# Fitting a nanobody to the loops of a DUF59 protein

This site on a DUF59 domain-containing protein from the Bacteroidota/Chlorobiota group poses a mixed chemical problem. Its loops present prolines and other nonpolar side chains, while an acidic tail lies nearby. A binder has to cover the greasy surfaces without stranding polar groups away from water or a partner.

The target sequence is: MITKEAALEAIKDVMHPAINFSLLDLGIVKHVSTDEDIVYVTFAFPFPNIPIADTLIKSISEPLEKMGAEVRADMVLMTEAEKQRFLEMEHQAWKGLEEE

The starting binder, a nanobody of 123 residues, is: QLQLVESGGGLVQPGGSLRLSCEASGFSVRFSIMGWYRQAPGKQRELVAFIGFNGDTDYADSVKGRFTISRDNAKNTVYLQMNSLRPEDTAIYYCAKAKGTFYPPGSEEYLYWGKGTPVTVSS

The predicted pose of the binder on its target:
């Protein structure tokens, strides 16, 4: 049996590959719930058809699977407010300027 | 200041090959979604290929198996290797950078563009 708290602890530090914020802080991981050994994760994206979506999902599903979870992912679009917050964080912490 | 400088275009016979280069400055291509678009005379600009910062690539159906997008992070450069060229590949080829960390669907307003490099495939 996997608790919500254990699932969150396993993924809380998973970082975006190009932004210096976690996927939880960015709102890309919007919701987590558990039922026995199943972990349900709702991902939220600012646009449809994100080409790196599978990579982001895998970066969350792998640590959960290592703790014994069956991961069930759902994908939604961010609300306009969520999208604006994401864009501000992206602007603030995008790695493409930091290594110059 | 963000710049994209394309090179490598020219005149080539059908069946030939060209390698396009896009040197970027003002940002790191390693953490960017980069792409190539083309515009033939009288047509809309269309996606040719893109490469995400995780290394995933995608191609227009018309170029799959013939074109390869790649990058050299140390040179901050993106390439398009074009093989088995056909007359319908004749176009101005543009390097593009997504404005964010995602590839927005169908909107050129979310891209930064280079000035383009012309490619002519003579029949």
């Amino acid at each position: 049996m996997i608790t919500k708290e254990a699932a969150l602890e396993a993924i809380k530090d998973v970082m975006h590959p190009a932004i210096n914020f976690s996927l939880l802080d960015l709102g890309i991981v919007k919701h987590v719930s558990t039922d026995e050994d199943i972990v349900y994760v709702t991902f939220a994206f600012p646009f449809p058809n994100i080409p790196i979506a599978d990579t982001l999902i895998k970066s969350i599903s792998e640590p959960l699977e290592k703790m014994g979870a069956e991961v069930r992912a759902d994908m939604v679009l961010m609300t306009e407010a969520e999208k604006q917050r994401f864009l501000e964080m992206e602007h603030q912490a995008w790695k493409g300027l930091e290594e110059e | 200041q963000l710049q994209l400088v394309e090179s490598g275009g020219g005149l080539v016979q059908p069946g030939g090959s060209l390698r396009l280069s896009c040197e970027a400055s003002g940002f790191s291509v390693r953490f960017s979604i980069m792409g190539w678009y083309r515009q033939a005379p009288g047509k809309q600009r269309e996606l040719v290929a893109f490469i995400g910062f995780n290394g995933d690539t995608d191609y227009a159906d018309s170029v799959k198996g013939r074109f390869t997008i790649s990058r050299d992070n140390a040179k901050n450069t993106v390439y398009l290797q074009m093989n088995s060229l056909r007359p319908e590949d004749t176009a101005i080829y543009y390097c593009a950078k997504a404005k964010g960390t995602f590839y927005p669907p169908g909107s050129e307003e979310y891209l930064y563009w280079g000035k383009g490099t012309p490619v002519t495939v003579s029949s």

All the structures and binding outcomes here come from computation, and none has been measured. Residues are numbered sequentially along each chain, not by an antibody scheme. Each design is compared with the template, meaning the best design so far.

## Around the CDR3 contacts

Does G100K reduce the binder's predicted affinity for the target? Yes, it reduces it sharply. In the template, Gly100 of CDR3 only grazes target Glu90. Lysine might seem a natural partner for that acid, yet the design has no reliable bound structure. The loop may need glycine's small size or its backbone freedom.

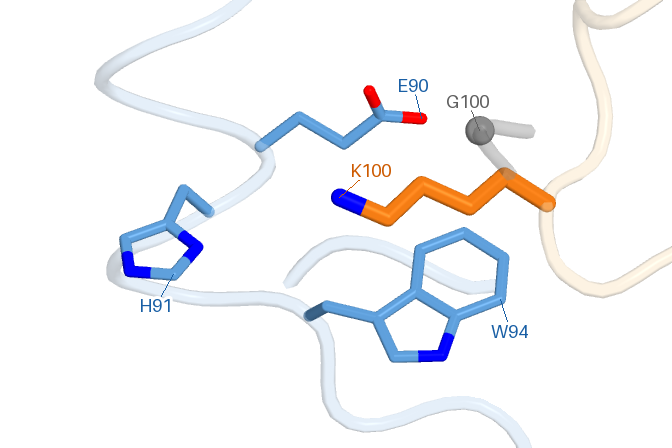
G100K is shown near target Glu90, His91 and Trp94, with the old side chain gray, the new one orange and target residues blue. Dashes in these pictures mark polar contacts in a single prediction; the description keeps to bonds found in a majority of the models.

Does T101V loosen the binder's modelled hold on the target? Yes, the hold is greatly reduced. Binder Thr101 rests against target His16, Ile19 and Glu90, and hydrogen-bonds to Glu90 through both backbone and side chain. Valine has nearly the same shape but gives no dependable complex, which suggests that the hydroxyl is what matters.

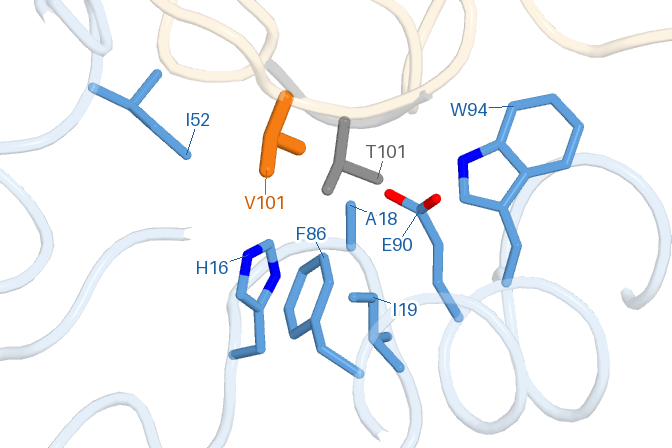
T101V is laid onto the template's pose, among target His16, Ile19 and Glu90.

In which direction does Y103M push predicted binding? Steeply downward. Binder Tyr103 lies against target Pro51, and with methionine the binder's placement becomes uncertain. Aromatic rings stack well on proline, and a flexible chain probably cannot replace that flat face.

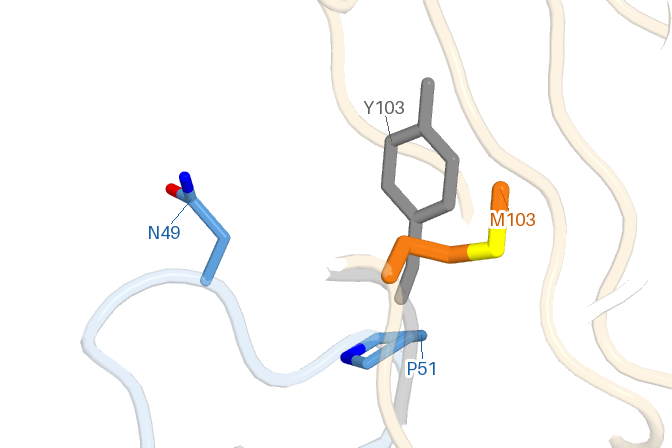
Y103M appears beside target Asn49 and Pro51.

## Beside target Trp94 and Pro51

Does S32W reduce the expected affinity? Yes, by a wide margin. Ser32 in CDR1 makes only glancing contact with target Trp94, and the tryptophan design cannot be placed with confidence. A plausible reading is that the large ring has no room here.

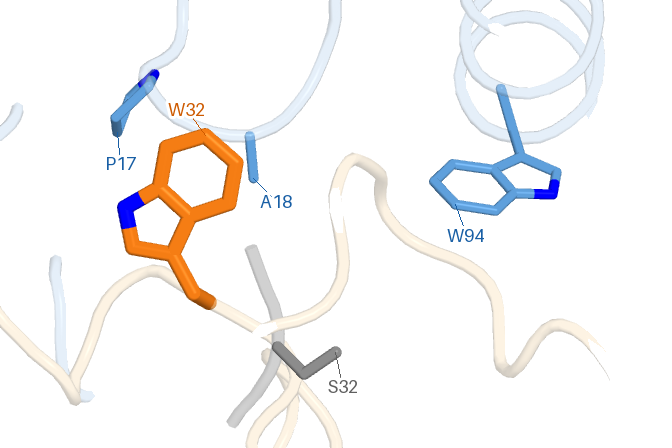
S32W is drawn with target Pro17, Ala18 and Trp94.

Does G52Y weaken the binder's predicted hold? No, the hold becomes firmer. Gly52 in CDR2 has no steady contact, whereas tyrosine reaches target Pro51 and Ile52, probably covering nonpolar surface that glycine leaves open. CDR1 also shifts: binder Gly26, Ser28 and Arg30 gain contacts with the tail's glutamates, while Phe27 and Phe31 lose packing against target Trp94. This design becomes the template.

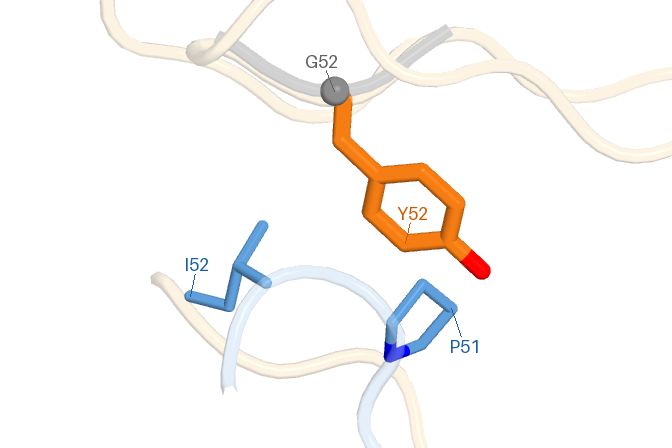
G52Y is shown with target Pro51 and Ile52.

With Tyr52 in place, which way does G100K push computed binding? Far downward again. Binder Gly100 now brushes both Glu90 and Trp94 of the target, and lysine once more leaves no credible complex. The same result on both templates points to a local problem in CDR3.

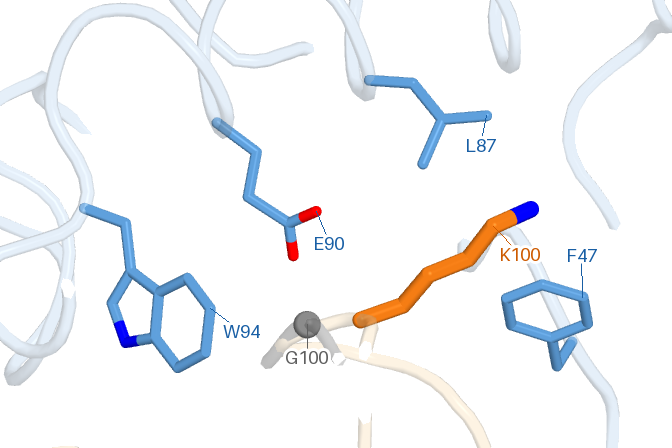
G100K is overlaid on the template's pose near target Phe47, Leu87, Glu90 and Trp94.

## CDR1 and the target's tail

Does F31D reduce the binder's predicted affinity? Yes, severely. Binder Phe31 sits against target Ala18 and Lys95, and its backbone hydrogen-bonds to Trp94. Aspartate could in principle pair with that lysine, but no trustworthy arrangement emerges. Putting a small charge in place of a nonpolar ring likely costs both packing and hydration.

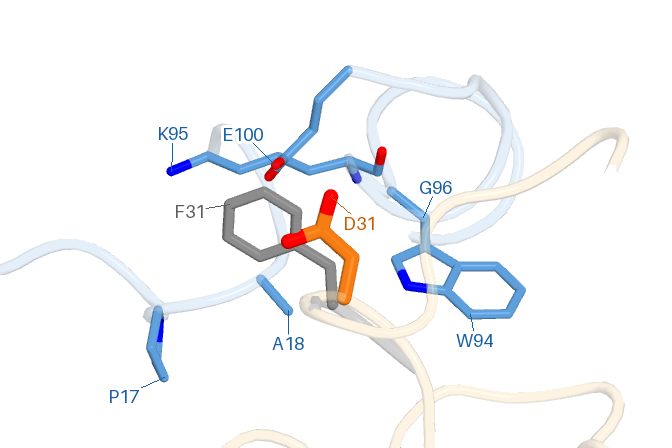
F31D is laid onto the template's pose beside target Ala18, Trp94 and Lys95.

Does S28R lessen how well the binder is expected to hold on? No, the hold is about the same. Binder Ser28 makes backbone hydrogen bonds with target Gly96 and Glu98. Arginine keeps the Gly96 bond and adds salt bridges to Glu98 and Glu100, but binder Arg30 loses its own bridge to target Glu100. The gains and losses may simply cancel, and the template keeps serine.

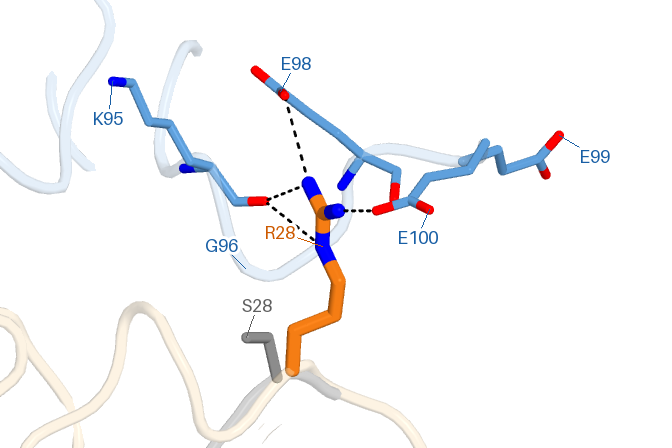
S28R appears with target Lys95, Gly96, Glu98 and Glu100.

In which direction does F31I + D56Y push modelled binding? Strongly downward. The swaps replace the binder's ring against target Ala18 and Lys95, along with a CDR2 aspartate that only skims target Thr55. The design has no reliable bound structure, and it cannot by itself show which swap is responsible.

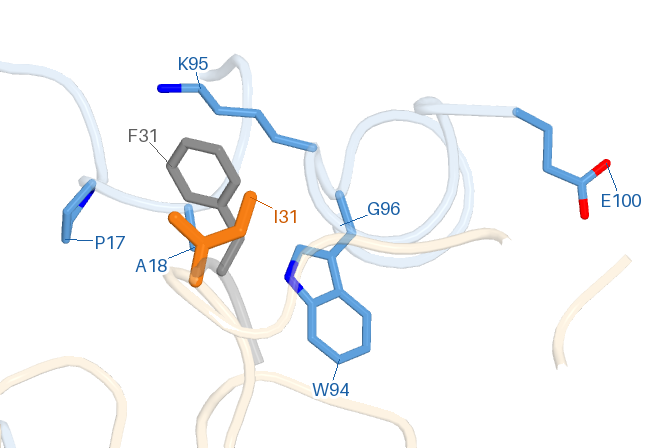
The F31I swap is drawn near target Ala18, Trp94 and Lys95.

Does S28N + F102R reduce the computed affinity? Yes, drastically, and the binding geometry becomes uncertain. Binder Ser28 bonds to the tail through its backbone, while Phe102 in CDR3 nestles among target Pro46, Phe47, Ile50 and Phe86. A charge in that nonpolar pocket is the likelier culprit, though neither swap is tested alone.

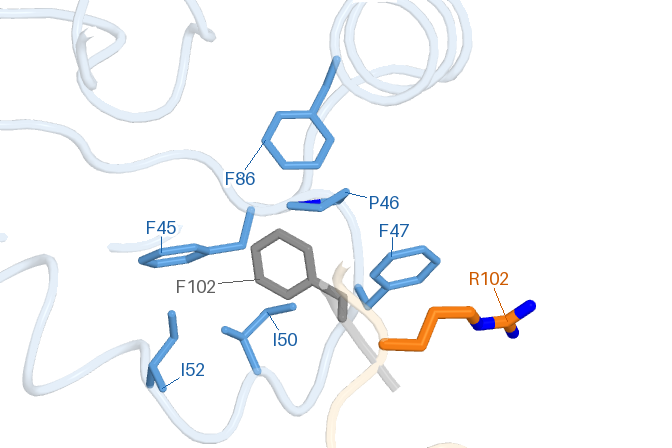
The F102R swap is shown among target Pro46, Phe47, Ile50 and Phe86.

Does F31I alone loosen the predicted hold? Yes, the hold is much reduced, again with no dependable complex. This swap is therefore harmful even without D56Y. Isoleucine is nonpolar, so greasiness appears insufficient: its branch near the backbone may fit poorly where the ring meets target Ala18 and Lys95.

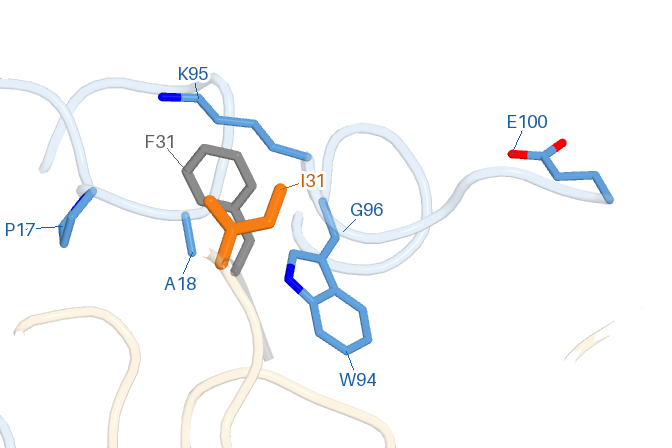
F31I appears with target Pro17, Ala18, Trp94 and Lys95.

Which way does S28E + F31L push expected binding? Downward. Binder Leu31 keeps the contacts with target Ala18, Lys95 and Trp94, but Glu28 loses serine's backbone bonds to Gly96 and Glu98 and merely grazes Lys95. Binder Arg30 also loses its salt bridge. Repulsion from the acidic tail is a reasonable inference, although leucine may share the blame.

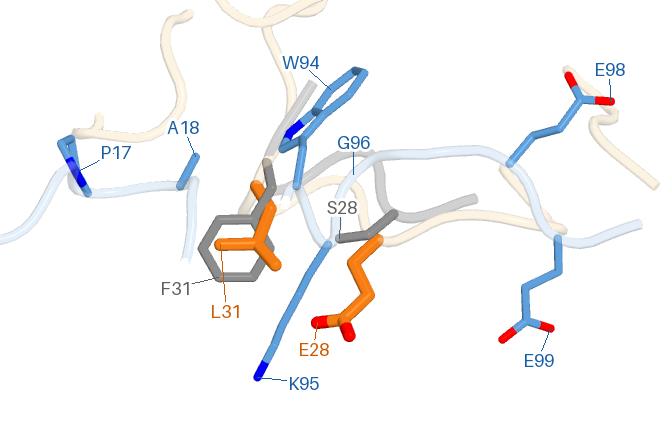
S28E + F31L is drawn with target Ala18, Trp94, Lys95, Gly96 and Glu98.

## The nonpolar pocket and its rim

Does Y52V + F102M reduce the binder's predicted affinity? No, it raises it greatly. Binder Val52 touches target Pro51 and Ile52, as tyrosine does. Binder Met102 keeps phenylalanine's contacts with target Pro46, Ile50 and Phe86, gives up Phe47, and reaches Ile28, Phe45 and Leu56. Its slender, flexible chain seems to enter the pocket more deeply than a rigid ring can. Because the swaps arrive together, the gain belongs to the pair, and both pass into the new template.

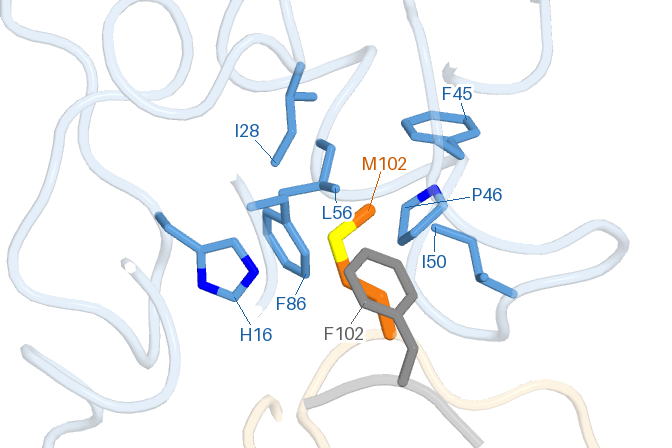
The F102M swap is shown with target Ile28, Phe45, Pro46, Ile50, Leu56 and Phe86.

Does M102T weaken the modelled hold? Yes, very much. Binder Thr102 still meets target Pro46, Ile50 and Phe86 but falls short of Ile28, Phe45 and Leu56, and binder Pro104 loses its contact with target Phe47. This single swap supports the idea that the pocket rewards nonpolar reach, which short, polar threonine lacks.

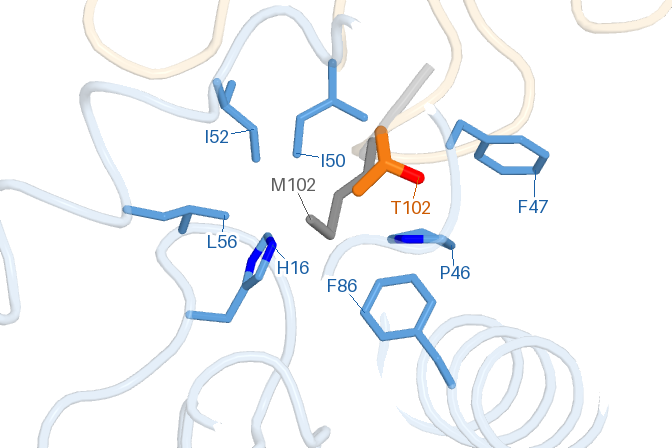
M102T appears among target Pro46, Ile50, Leu56 and Phe86.

In which direction does P104A + Y110N push predicted binding? Downward. In the template, Pro104 and Tyr110 of CDR3 both press against target Phe47. Alanine only brushes target Pro48, and asparagine makes no lasting contact. Uncovering the Phe47 ring probably explains the loss, but the share of each swap is unknown.

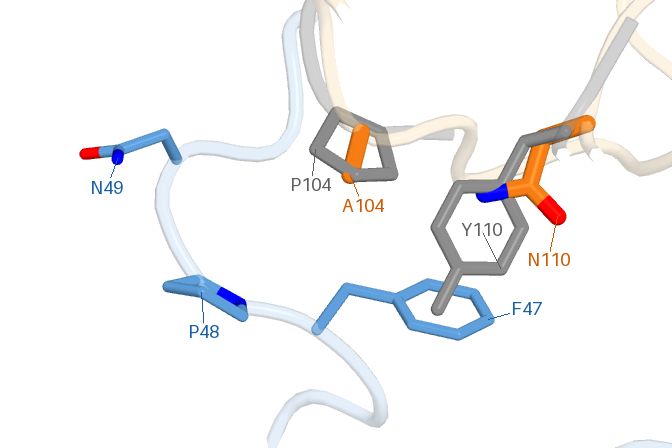
P104A + Y110N is drawn beside target Phe47, Pro48 and Asn49.

Does F53L + N54L reduce the expected affinity? Yes, it reduces it. Phe53 in CDR2 spans target His16, Pro17, Ala18 and Ile52, while leucine reaches only Ala18 and Ile52. Binder Leu54 picks up target Pro17 but cannot make asparagine's hydrogen bond to Thr55. The new contact apparently fails to repay the combined losses.

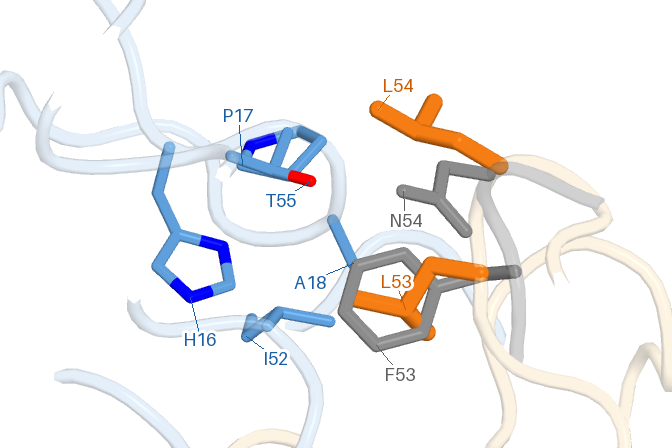
F53L + N54L is shown with target His16, Pro17, Ala18, Ile52 and Thr55.

## Around target Ala18 and Glu90

Does F31L + T101D loosen the computed hold? Yes, the hold is far weaker. Binder Leu31 stays against the tail but loses target Ala18 and the backbone bond to Trp94. Binder Asp101 gains a hydrogen bond to target His16, yet gives up threonine's side-chain bond to Glu90 and sets a negative charge beside that acid. Repulsion likely contributes, though the effects of the swaps cannot be separated.

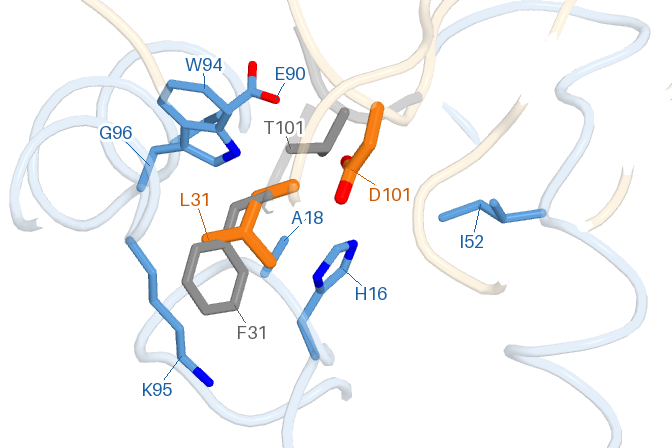
F31L + T101D appears with target His16, Ala18, Glu90 and Trp94.

Which way does F31G push predicted binding? A long way downward. Binder Gly31 keeps the backbone hydrogen bond to target Trp94 but loses the ring's packing against Ala18, Lys95 and Gly96. Binder Phe27 and Lys97 also lose contact with Trp94, and Phe53 with target His16. The ring thus seems to help seat its neighbours as well as itself.

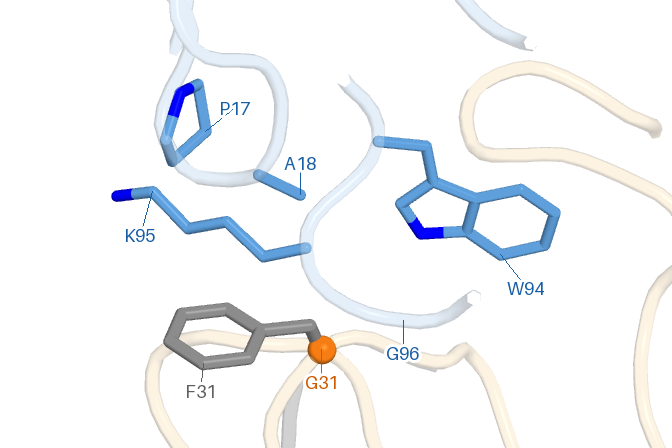
F31G is drawn near target Ala18, Trp94, Lys95 and Gly96.

## The whole interface

The best design overall is the one produced by Y52V + F102M. It differs from the start by G52V + F102M and is predicted to bind far better, with a confidently modelled interface.

Its sequence is: QLQLVESGGGLVQPGGSLRLSCEASGFSVRFSIMGWYRQAPGKQRELVAFIVFNGDTDYADSVKGRFTISRDNAKNTVYLQMNSLRPEDTAIYYCAKAKGTMYPPGSEEYLYWGKGTPVTVSS

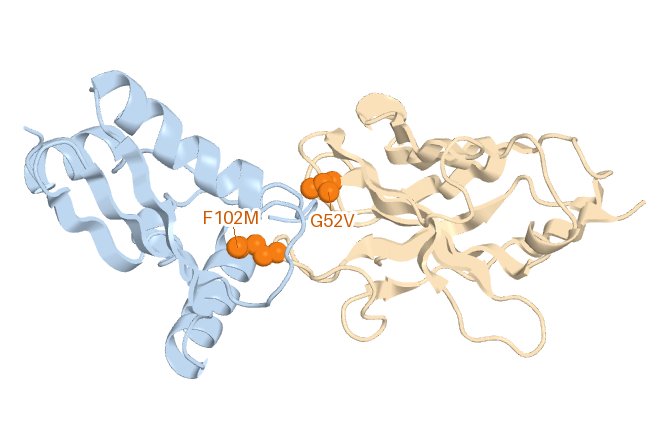
The whole complex shows the target in pale blue and the binder in pale orange, with Val52 and Met102 as orange spheres.

The predictions favor a binder that combines closely fitted nonpolar side chains with a few well-placed hydrogen bonds. In CDR3, that means a long, flexible, nonpolar residue such as Met102 for the pocket lined by target Ile28, Phe45 and Leu56, and the hydroxyl of Thr101 for target Glu90. Gly100 and aromatic Tyr103 are best kept, as is the pair of Pro104 and Tyr110 over target Phe47.

In CDR2, the predictions favor a side chain at position 52 that covers target Pro51 and Ile52, as valine and tyrosine both do, alongside the pair of Phe53 and Asn54. In CDR1 they favor the ring of Phe31, while position 28 bonds to the tail through its backbone and accepts serine or arginine.

The swaps to avoid are those that remove the ring at binder position 31, shorten position 102, or put lysine at 100 or tryptophan at 32. The paired swaps also argue, less directly, against a charge in the nonpolar pocket and against acids beside target Glu90 or the acidic tail.